# Varying a nanobody against the toxin HicA

The target was the toxin HicA from Bacillota, possibly a single domain of it, and the binder was a nanobody. All structures and effects on binding described here were computed, not measured.

Target sequence: MGRDEKLYEKIKNNPKSVTFEEIDRLLVNVAGFTKRNGSRASHFFYKHEKLKDINGFVNIPYAKPIKSIYIKKAIKAFEEVMGL

Starting nanobody: QLQLQESGPGLVKPSETLSLTCTVSGGSVSSFRYAWGWIRQPPGKGLEWIGHILSSGKTEYNPSLENRVTISVDTSKNQFSLKLSSVTAADTAVYYCARGPAHGLTPGSLDFDYRGQGTLVTVSS

The two are predicted to dock like this:
């Protein structure tokens, strides 16, 4: 199991213990999401062409820890983009 | 460096099964960053997407072929394969195996970033 697969499994199995750097890497580096700052401070928005829903954004606040509701939504979007 | 090499019989009889294998070196078929696919080019025609497989085992096939096509992965040999059943002369083509980013491929897409040199398969009596 490679580094990327281990990161995904760690996040999926432990959504309450995820750092911003971990989920950011999964979305941007592994899944090719594009990232920009949101209008709300300390929030980042992630987009991908394969998410065709009109609300196909993933919102991740910079926090330690990140609330698991954001992580679970991000993982579902990641899975759709990667075909998992 | 990544290399993809097609192998298999160059001549197949009508009604039989076309079977090709792609050997991957310089990369891993089990990486979930990538999808592994097959495309073909019949003589004098454009490229046709056959299908692709993701590391999860999920497959997507060209609807015109889906009743006859199977793509599979053998992680122990670092290979993926194509089986196309019930072939006719219309299946004569150069067949290419290919890799593309999993996040960038959609059904019908030819946006592969690497492909093999191709192998001609002729369907003839």
């Amino acid at each position: 199991m490679g580094r990327d697969e281990k990161l995904y499994e760690k996040i999926k199995n432990n959504p309450k213990s995820v750092t911003f750097e971990e989920i950011d890497r999964l979305l941007v580096n592994v899944a090719g999401f594009t990232k920009r700052n949101g209008s709300r401070a300390s929030h980042f928005f992630y987009k991908h062409e394969k998410l065709k829903d009109i609300n196909g954004f993933v919102n991740i606040p910079y926090a330690k820890p990140i609330k698991s509701i954001y992580i679970k939504k991000a993982i579902k979007a990641f899975e759709e983009v990667m075909g998992l | 460096q990544l290399q993809l090499q097609e192998s298999g019989p160059g001549l197949v009889k009508p009604s039989e099964t076309l079977s090709l294998t792609c050997t991957v070196s310089g990369g891993s078929v089990s990486s979930f960053r990538y999808a592994w696919g097959w495309i073909r080019q019949p003589p004098g025609k454009g490229l046709e997407w056959i299908g692709h497989i993701l590391s999860s085992g999920k497959t997507e096939y060209n609807p015109s072929l889906e009743n006859r096509v199977t793509i599979s992965v053998d992680t122990s040999k670092n290979q993926f394969s194509l089986k196309l059943s019930s072939v006719t002369a219309a299946d004569t083509a150069v067949y290419y195996c290919a890799r593309g980013p999993a996040h960038g491929l959609t059904p019908g897409s030819l946006d592969f970033d690497y492909r093999g040199q191709g192998t001609l398969v002729t369907v003839s009596s």

Residues are numbered sequentially along each chain, not by an antibody scheme. The starting design reached the target with all three binding loops. In CDR1, Phe32 lay against the target's Asp4, Glu5, Tyr8, Phe78, Met82 and Leu84, a mostly helical patch. Its neighbour Arg33 formed a salt bridge with target Asp4 and hydrogen-bonded to target Asn29, close to the like charge of target Arg25. In CDR2, Leu54, Ser56 and Lys58 gathered around target Gly83. CDR3 touched target Ala31 and Gly32 and used its backbone to hydrogen-bond with the target loop carrying His48 and Lys50.

1. Threonine in place of Arg33, with glycine in place of Leu105, was predicted to be harmful relative to the start. Arg33 had engaged target Asp4 and Asn29, while the Leu105 backbone had bonded to target Lys50. The variant could not be placed reliably on the target. Lost charge pairing or a floppier CDR3 might have been responsible, and the start remained the running best.

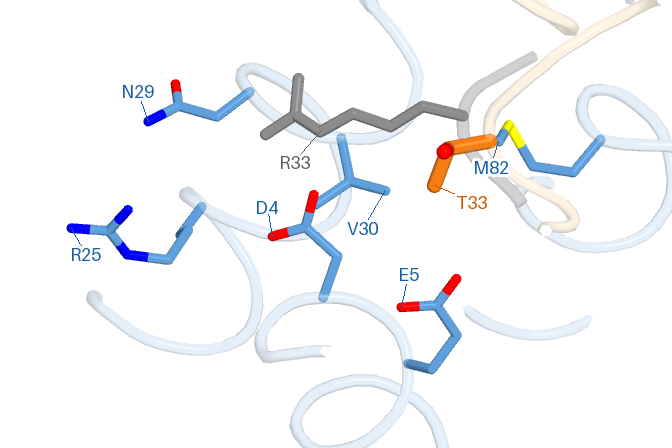
Threonine (orange) in place of Arg33 (gray), with target Asp4, Glu5, Arg25 and Asn29 in blue. The close-ups each come from a single predicted structure, whose polar contacts are dashed; the text counts only contacts that most of the models share.

2. Tyrosine in place of Leu54 was predicted to be very helpful. Leucine had rested on target Gly83. Tyrosine kept that contact, reached target Met82 and hydrogen-bonded to target Lys50. The binder's Ala102 also settled against Met82, although its Phe32 lost a backbone bond to target Glu5 and its His103 left target Gly32. A broad ring with a polar tip probably suited a spot that offered both a greasy methionine and a lysine. This variant became the running best.

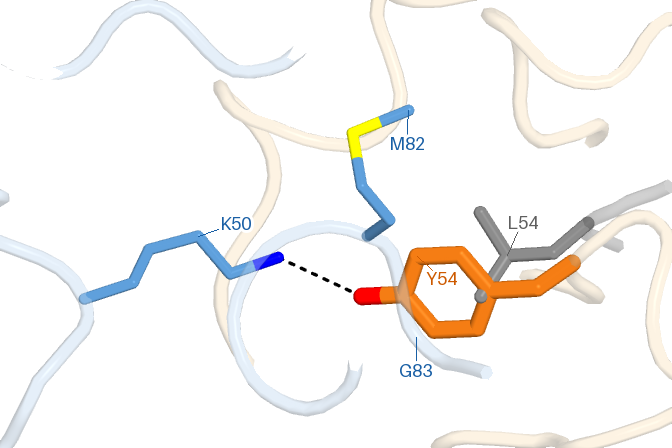
Tyrosine in place of Leu54, with target Lys50, Met82 and Gly83.

3. Tyrosine in place of Phe32 and serine in place of Gly104 were together predicted to be helpful. Tyr32 occupied the same patch as phenylalanine, adding contact with target Val30 and Met82 and a hydrogen bond to the backbone of target Asp4. The binder's Ser31 gained a bond to target Glu5, while its Arg33 switched salt bridges from target Asp4 to Glu5 and lost a bond to target Asn29. Position 104 had no lasting contact either way, which points toward CDR1 without proving it. Both edits were carried forward.

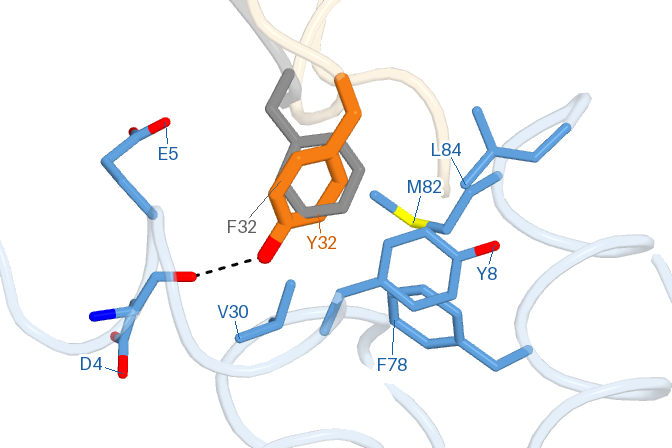
Tyrosine in place of Phe32, with target Asp4, Tyr8, Val30, Phe78 and Met82.

4. Asparagine in place of Arg33, with tryptophan in place of Tyr54, was predicted to be very harmful. The edits removed the charge that had paired with target Glu5 and the hydroxyl suited to bonding with target Lys50. No trustworthy pose emerged, so the effects of the shorter amide and the bulkier ring could not be separated. Neither edit was kept.

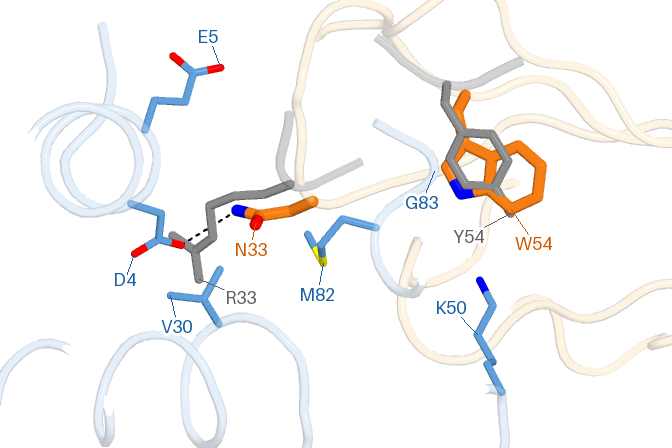
Asparagine in place of Arg33 and tryptophan in place of Tyr54, with target Asp4, Glu5, Lys50 and Met82.

5. Isoleucine in place of Tyr32, with arginine in place of Thr106, was predicted to be helpful. Isoleucine gave up tyrosine's hydrogen bond but fitted against target Asp4, Glu5, Tyr8, Phe78 and Leu84, its backbone bonding to Glu5. The binder's Arg33 returned to target Asp4, and its Ser31 lost the bond to target Glu5. In CDR3, threonine had leaned on target Lys50, whereas arginine formed a salt bridge with target Glu49. Either compact packing or the new charge pair could have contributed, and the running best took both edits.

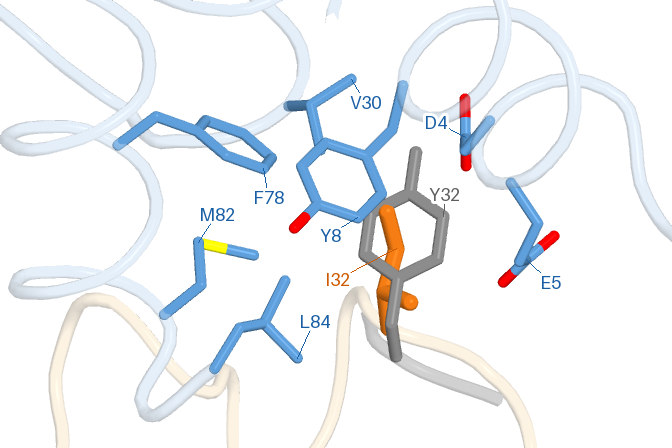
Isoleucine in place of Tyr32, with target Asp4, Glu5, Tyr8, Phe78 and Leu84.

6. Phenylalanine in place of Ile32 and asparagine in place of Arg106 were predicted to be harmful as a pair. The ring touched the same residues as isoleucine, but the backbone bond to target Glu5 disappeared, and the binder's Arg33 stopped resting on target Asp4 and Val30. Neutral Asn106 traded the salt bridge with target Glu49 for contact with target Lys50. The running best stood.

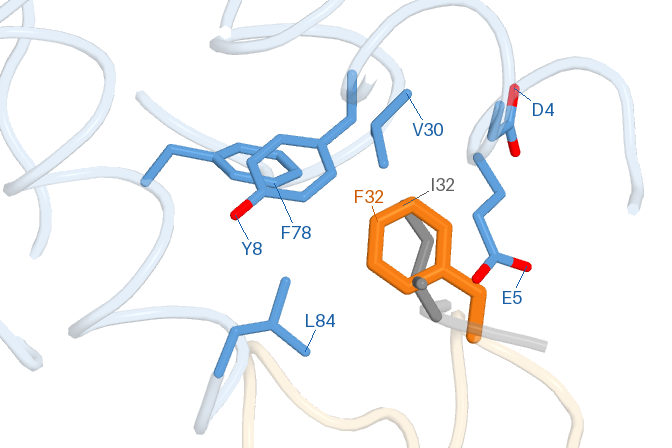
Phenylalanine in place of Ile32, with target Asp4, Glu5, Tyr8 and Phe78.

7. With arginine in place of Ser30 and lysine in place of Arg33, the change was predicted to be harmful. Position 30 only grazed target Glu5, before and after. Lys33 kept the salt bridge with target Asp4 but lost arginine's contact with target Val30 and its hydrogen bonding to target Asn29. This suggested that charge alone could not replace arginine's flat, donor-rich tip, although the lysine edit was not isolated. Both edits were dropped.

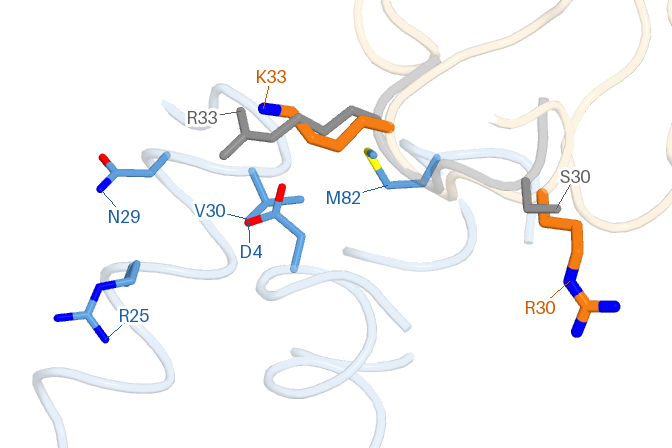
Arginine in place of Ser30 and lysine in place of Arg33, with target Asp4, Arg25, Asn29 and Val30.

8. Phenylalanine in place of Tyr54, with lysine in place of Ser56, was predicted to be harmless but brought no gain. The ring still covered target Met82 and Gly83, and Lys56 touched target Leu84 as serine had. Hydrogen bonds from position 54 to target Lys50 and from position 56 to the backbone of target Gly83 vanished. Unless the edits offset each other, the ring at 54 mattered more than its hydroxyl. The running best was unchanged.

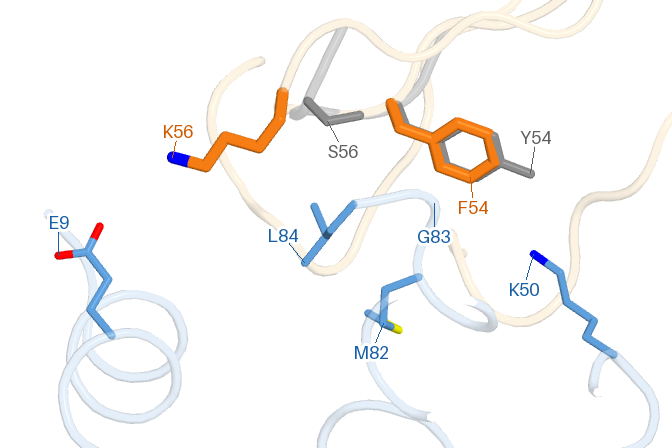
Phenylalanine in place of Tyr54 and lysine in place of Ser56, with target Lys50, Met82, Gly83 and Leu84.

9. Threonine in place of Ser104 was predicted to be neutral. Serine had merely brushed target Lys50, and threonine made no consistent contact, so the extra methyl group probably had little to act on. Serine stayed.

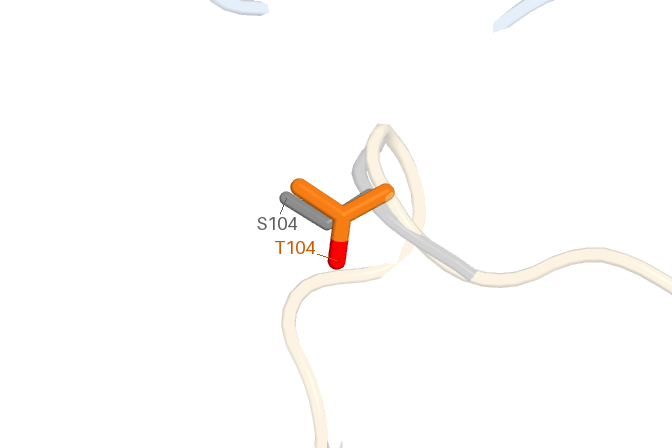
Threonine in place of Ser104, with no target residue near enough to draw.

10. Lysine in place of Arg33, with leucine in place of Tyr54, was predicted to be very harmful. Lysine held on to target Asp4 and Val30 but again missed target Asn29. Leucine lost the bond to target Lys50 and scarcely reached target Met82 and Gly83, and the binder's Ala102 also came away from Met82. The loss agreed with the advantage of tyrosine over leucine in variant 2, though lysine may have added to it. Neither edit went forward.

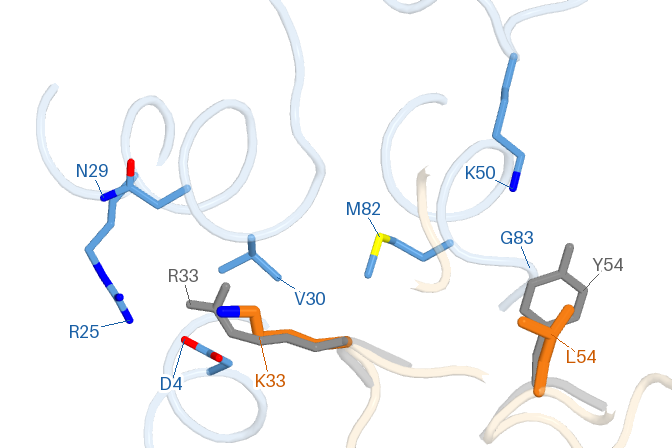
Lysine in place of Arg33 and leucine in place of Tyr54, with target Asp4, Asn29, Lys50, Met82 and Gly83.

11. On its own, phenylalanine in place of Ile32 was predicted to be harmful. As in variant 6, the ring met the same patch without the backbone bond to target Glu5, and the binder's Arg33 no longer lay against target Asp4. The smaller, branched isoleucine may have let CDR1 seat more closely, and it was retained.

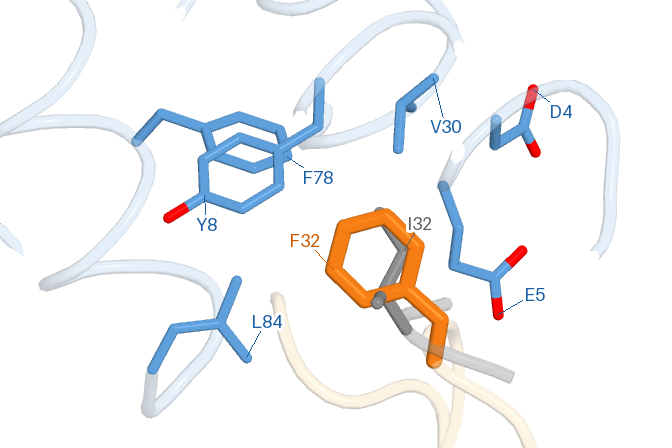
Phenylalanine in place of Ile32, with target Asp4, Glu5, Tyr8, Phe78 and Leu84.

12. Asparagine in place of Ile32 was predicted to be very harmful. Isoleucine had nestled against target Tyr8, Phe78 and Leu84, whereas this variant had no dependable placement. The two side chains are similar in size, so the likely problem was putting a polar amide against hydrophobic groups. The edit was discarded.

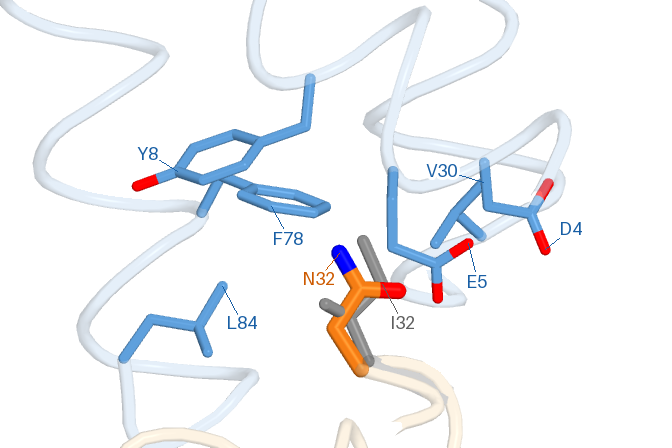
Asparagine in place of Ile32, laid onto the earlier design's pose, with target Tyr8, Phe78 and Leu84.

13. Threonine in place of Arg106 and leucine in place of Asp111 were predicted to be harmless, leaving the variant about level with the running best. Position 106 exchanged its salt bridge with target Glu49 for contact with target Lys50, and position 111 had no stable target contact in either form. The salt bridge therefore looked dispensable, unless leucine compensated indirectly. Neither edit was adopted.

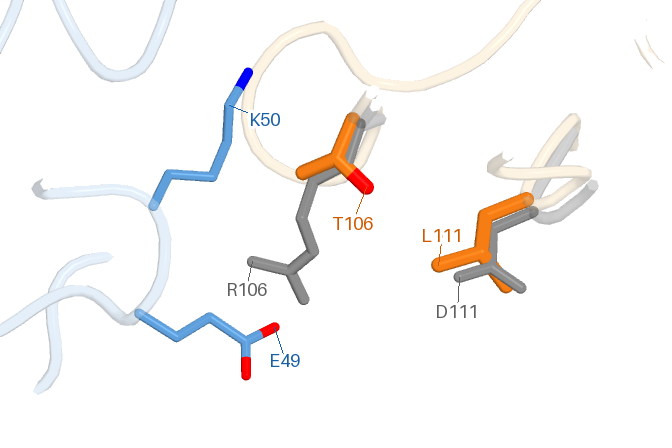
Threonine in place of Arg106 and leucine in place of Asp111, with target Glu49 and Lys50.

14. Asparagine in place of Ile32, with lysine in place of Arg106, was predicted to be very harmful. The pose was too uncertain to show whether lysine inherited the pairing with target Glu49. Asparagine alone had caused a large drop in variant 12, so lost hydrophobic packing at 32 could account for this one. The running best held.

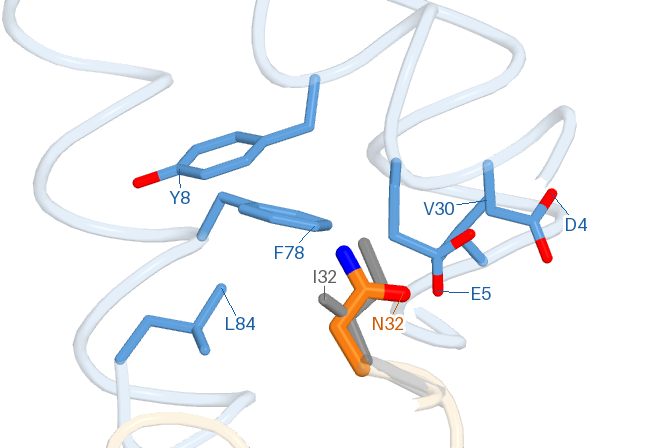
Asparagine in place of Ile32, overlaid on the earlier design's pose, with target Glu5, Tyr8, Phe78 and Leu84.

15. Tyrosine in place of Arg33 was predicted to be very harmful. Tyrosine still touched target Asp4 and Val30, but a hydrogen bond replaced the salt bridge to Asp4, and bonding to target Asn29 was lost. The binder's Ile32 also lost contact with target Asp4 and Phe78. A rigid, neutral ring apparently both missed arginine's interactions and unsettled its neighbour. Arginine stayed.

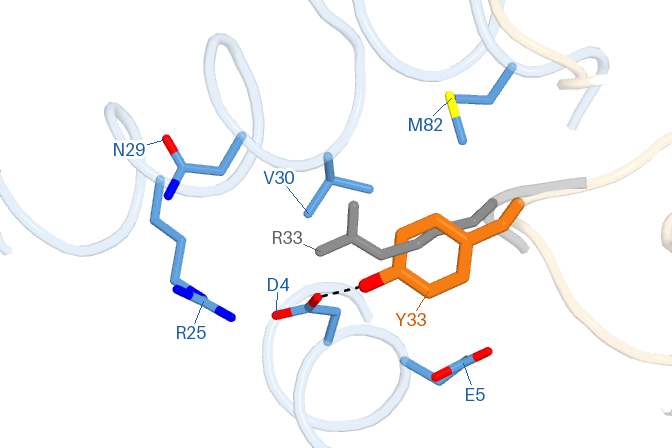
Tyrosine in place of Arg33, with target Asp4, Arg25, Asn29 and Val30.

16. Histidine in place of Ser31 and isoleucine in place of Ala102 were together predicted to be very harmful. Serine had only skimmed target Glu5, while alanine had sat against target Met82 with its backbone bonded to target Lys50. Crowding at 102 was plausible, but without a reliable pose or separate edits, the cause remained open. Neither edit was kept.

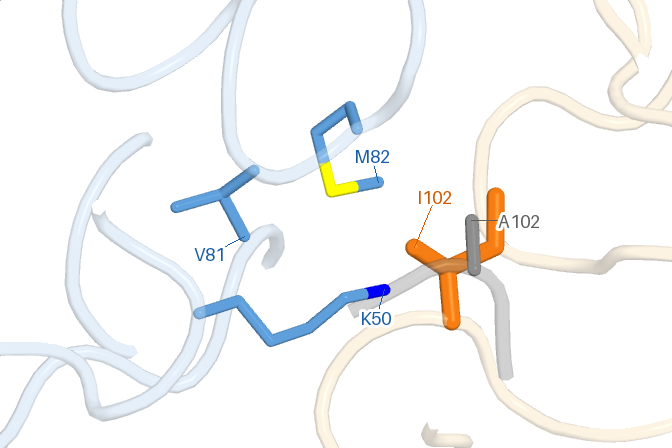
Isoleucine in place of Ala102, with target Lys50, Val81 and Met82.

The overall best was variant 5, which differed from the start by Ile32, Tyr54, Ser104 and Arg106. It was predicted to bind far better than the start, with a confidently modelled interface.

Final nanobody: QLQLQESGPGLVKPSETLSLTCTVSGGSVSSIRYAWGWIRQPPGKGLEWIGHIYSSGKTEYNPSLENRVTISVDTSKNQFSLKLSSVTAADTAVYYCARGPAHSLRPGSLDFDYRGQGTLVTVSS

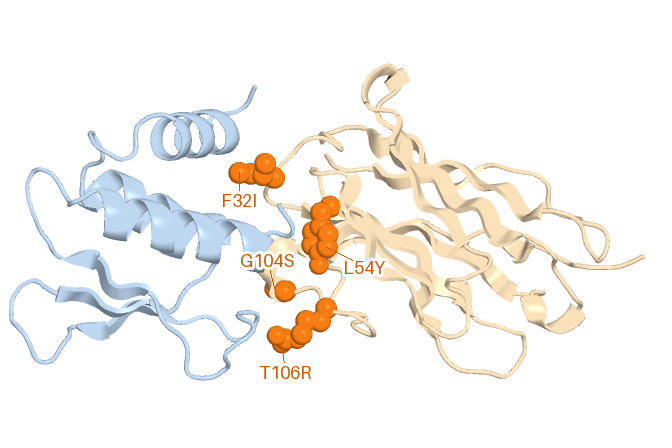
The whole final complex, with the target pale blue, the binder pale orange and side chains that differ from the start as orange spheres.

Against this target, the predictions favored an interface built on binder positions 32, 33 and 54. At 32, they favored a hydrophobic side chain against target Tyr8, Phe78 and Leu84, with isoleucine ahead of phenylalanine. At 33, they favored arginine, which could pair with target Asp4 while bonding to target Asn29, and every variant that replaced it fared worse. At 54, they favored tyrosine over leucine against target Met82 and Gly83, and phenylalanine also appeared acceptable.

Binder positions 56, 104, 106 and 111 seemed more forgiving of the edits tried. The predictions argued most directly against asparagine at 32, tyrosine at 33 and leucine at 54. On the weaker evidence of paired edits, they also discouraged tryptophan at 54 and favored keeping the binder's Ala102 and Leu105, whose backbones held target Lys50.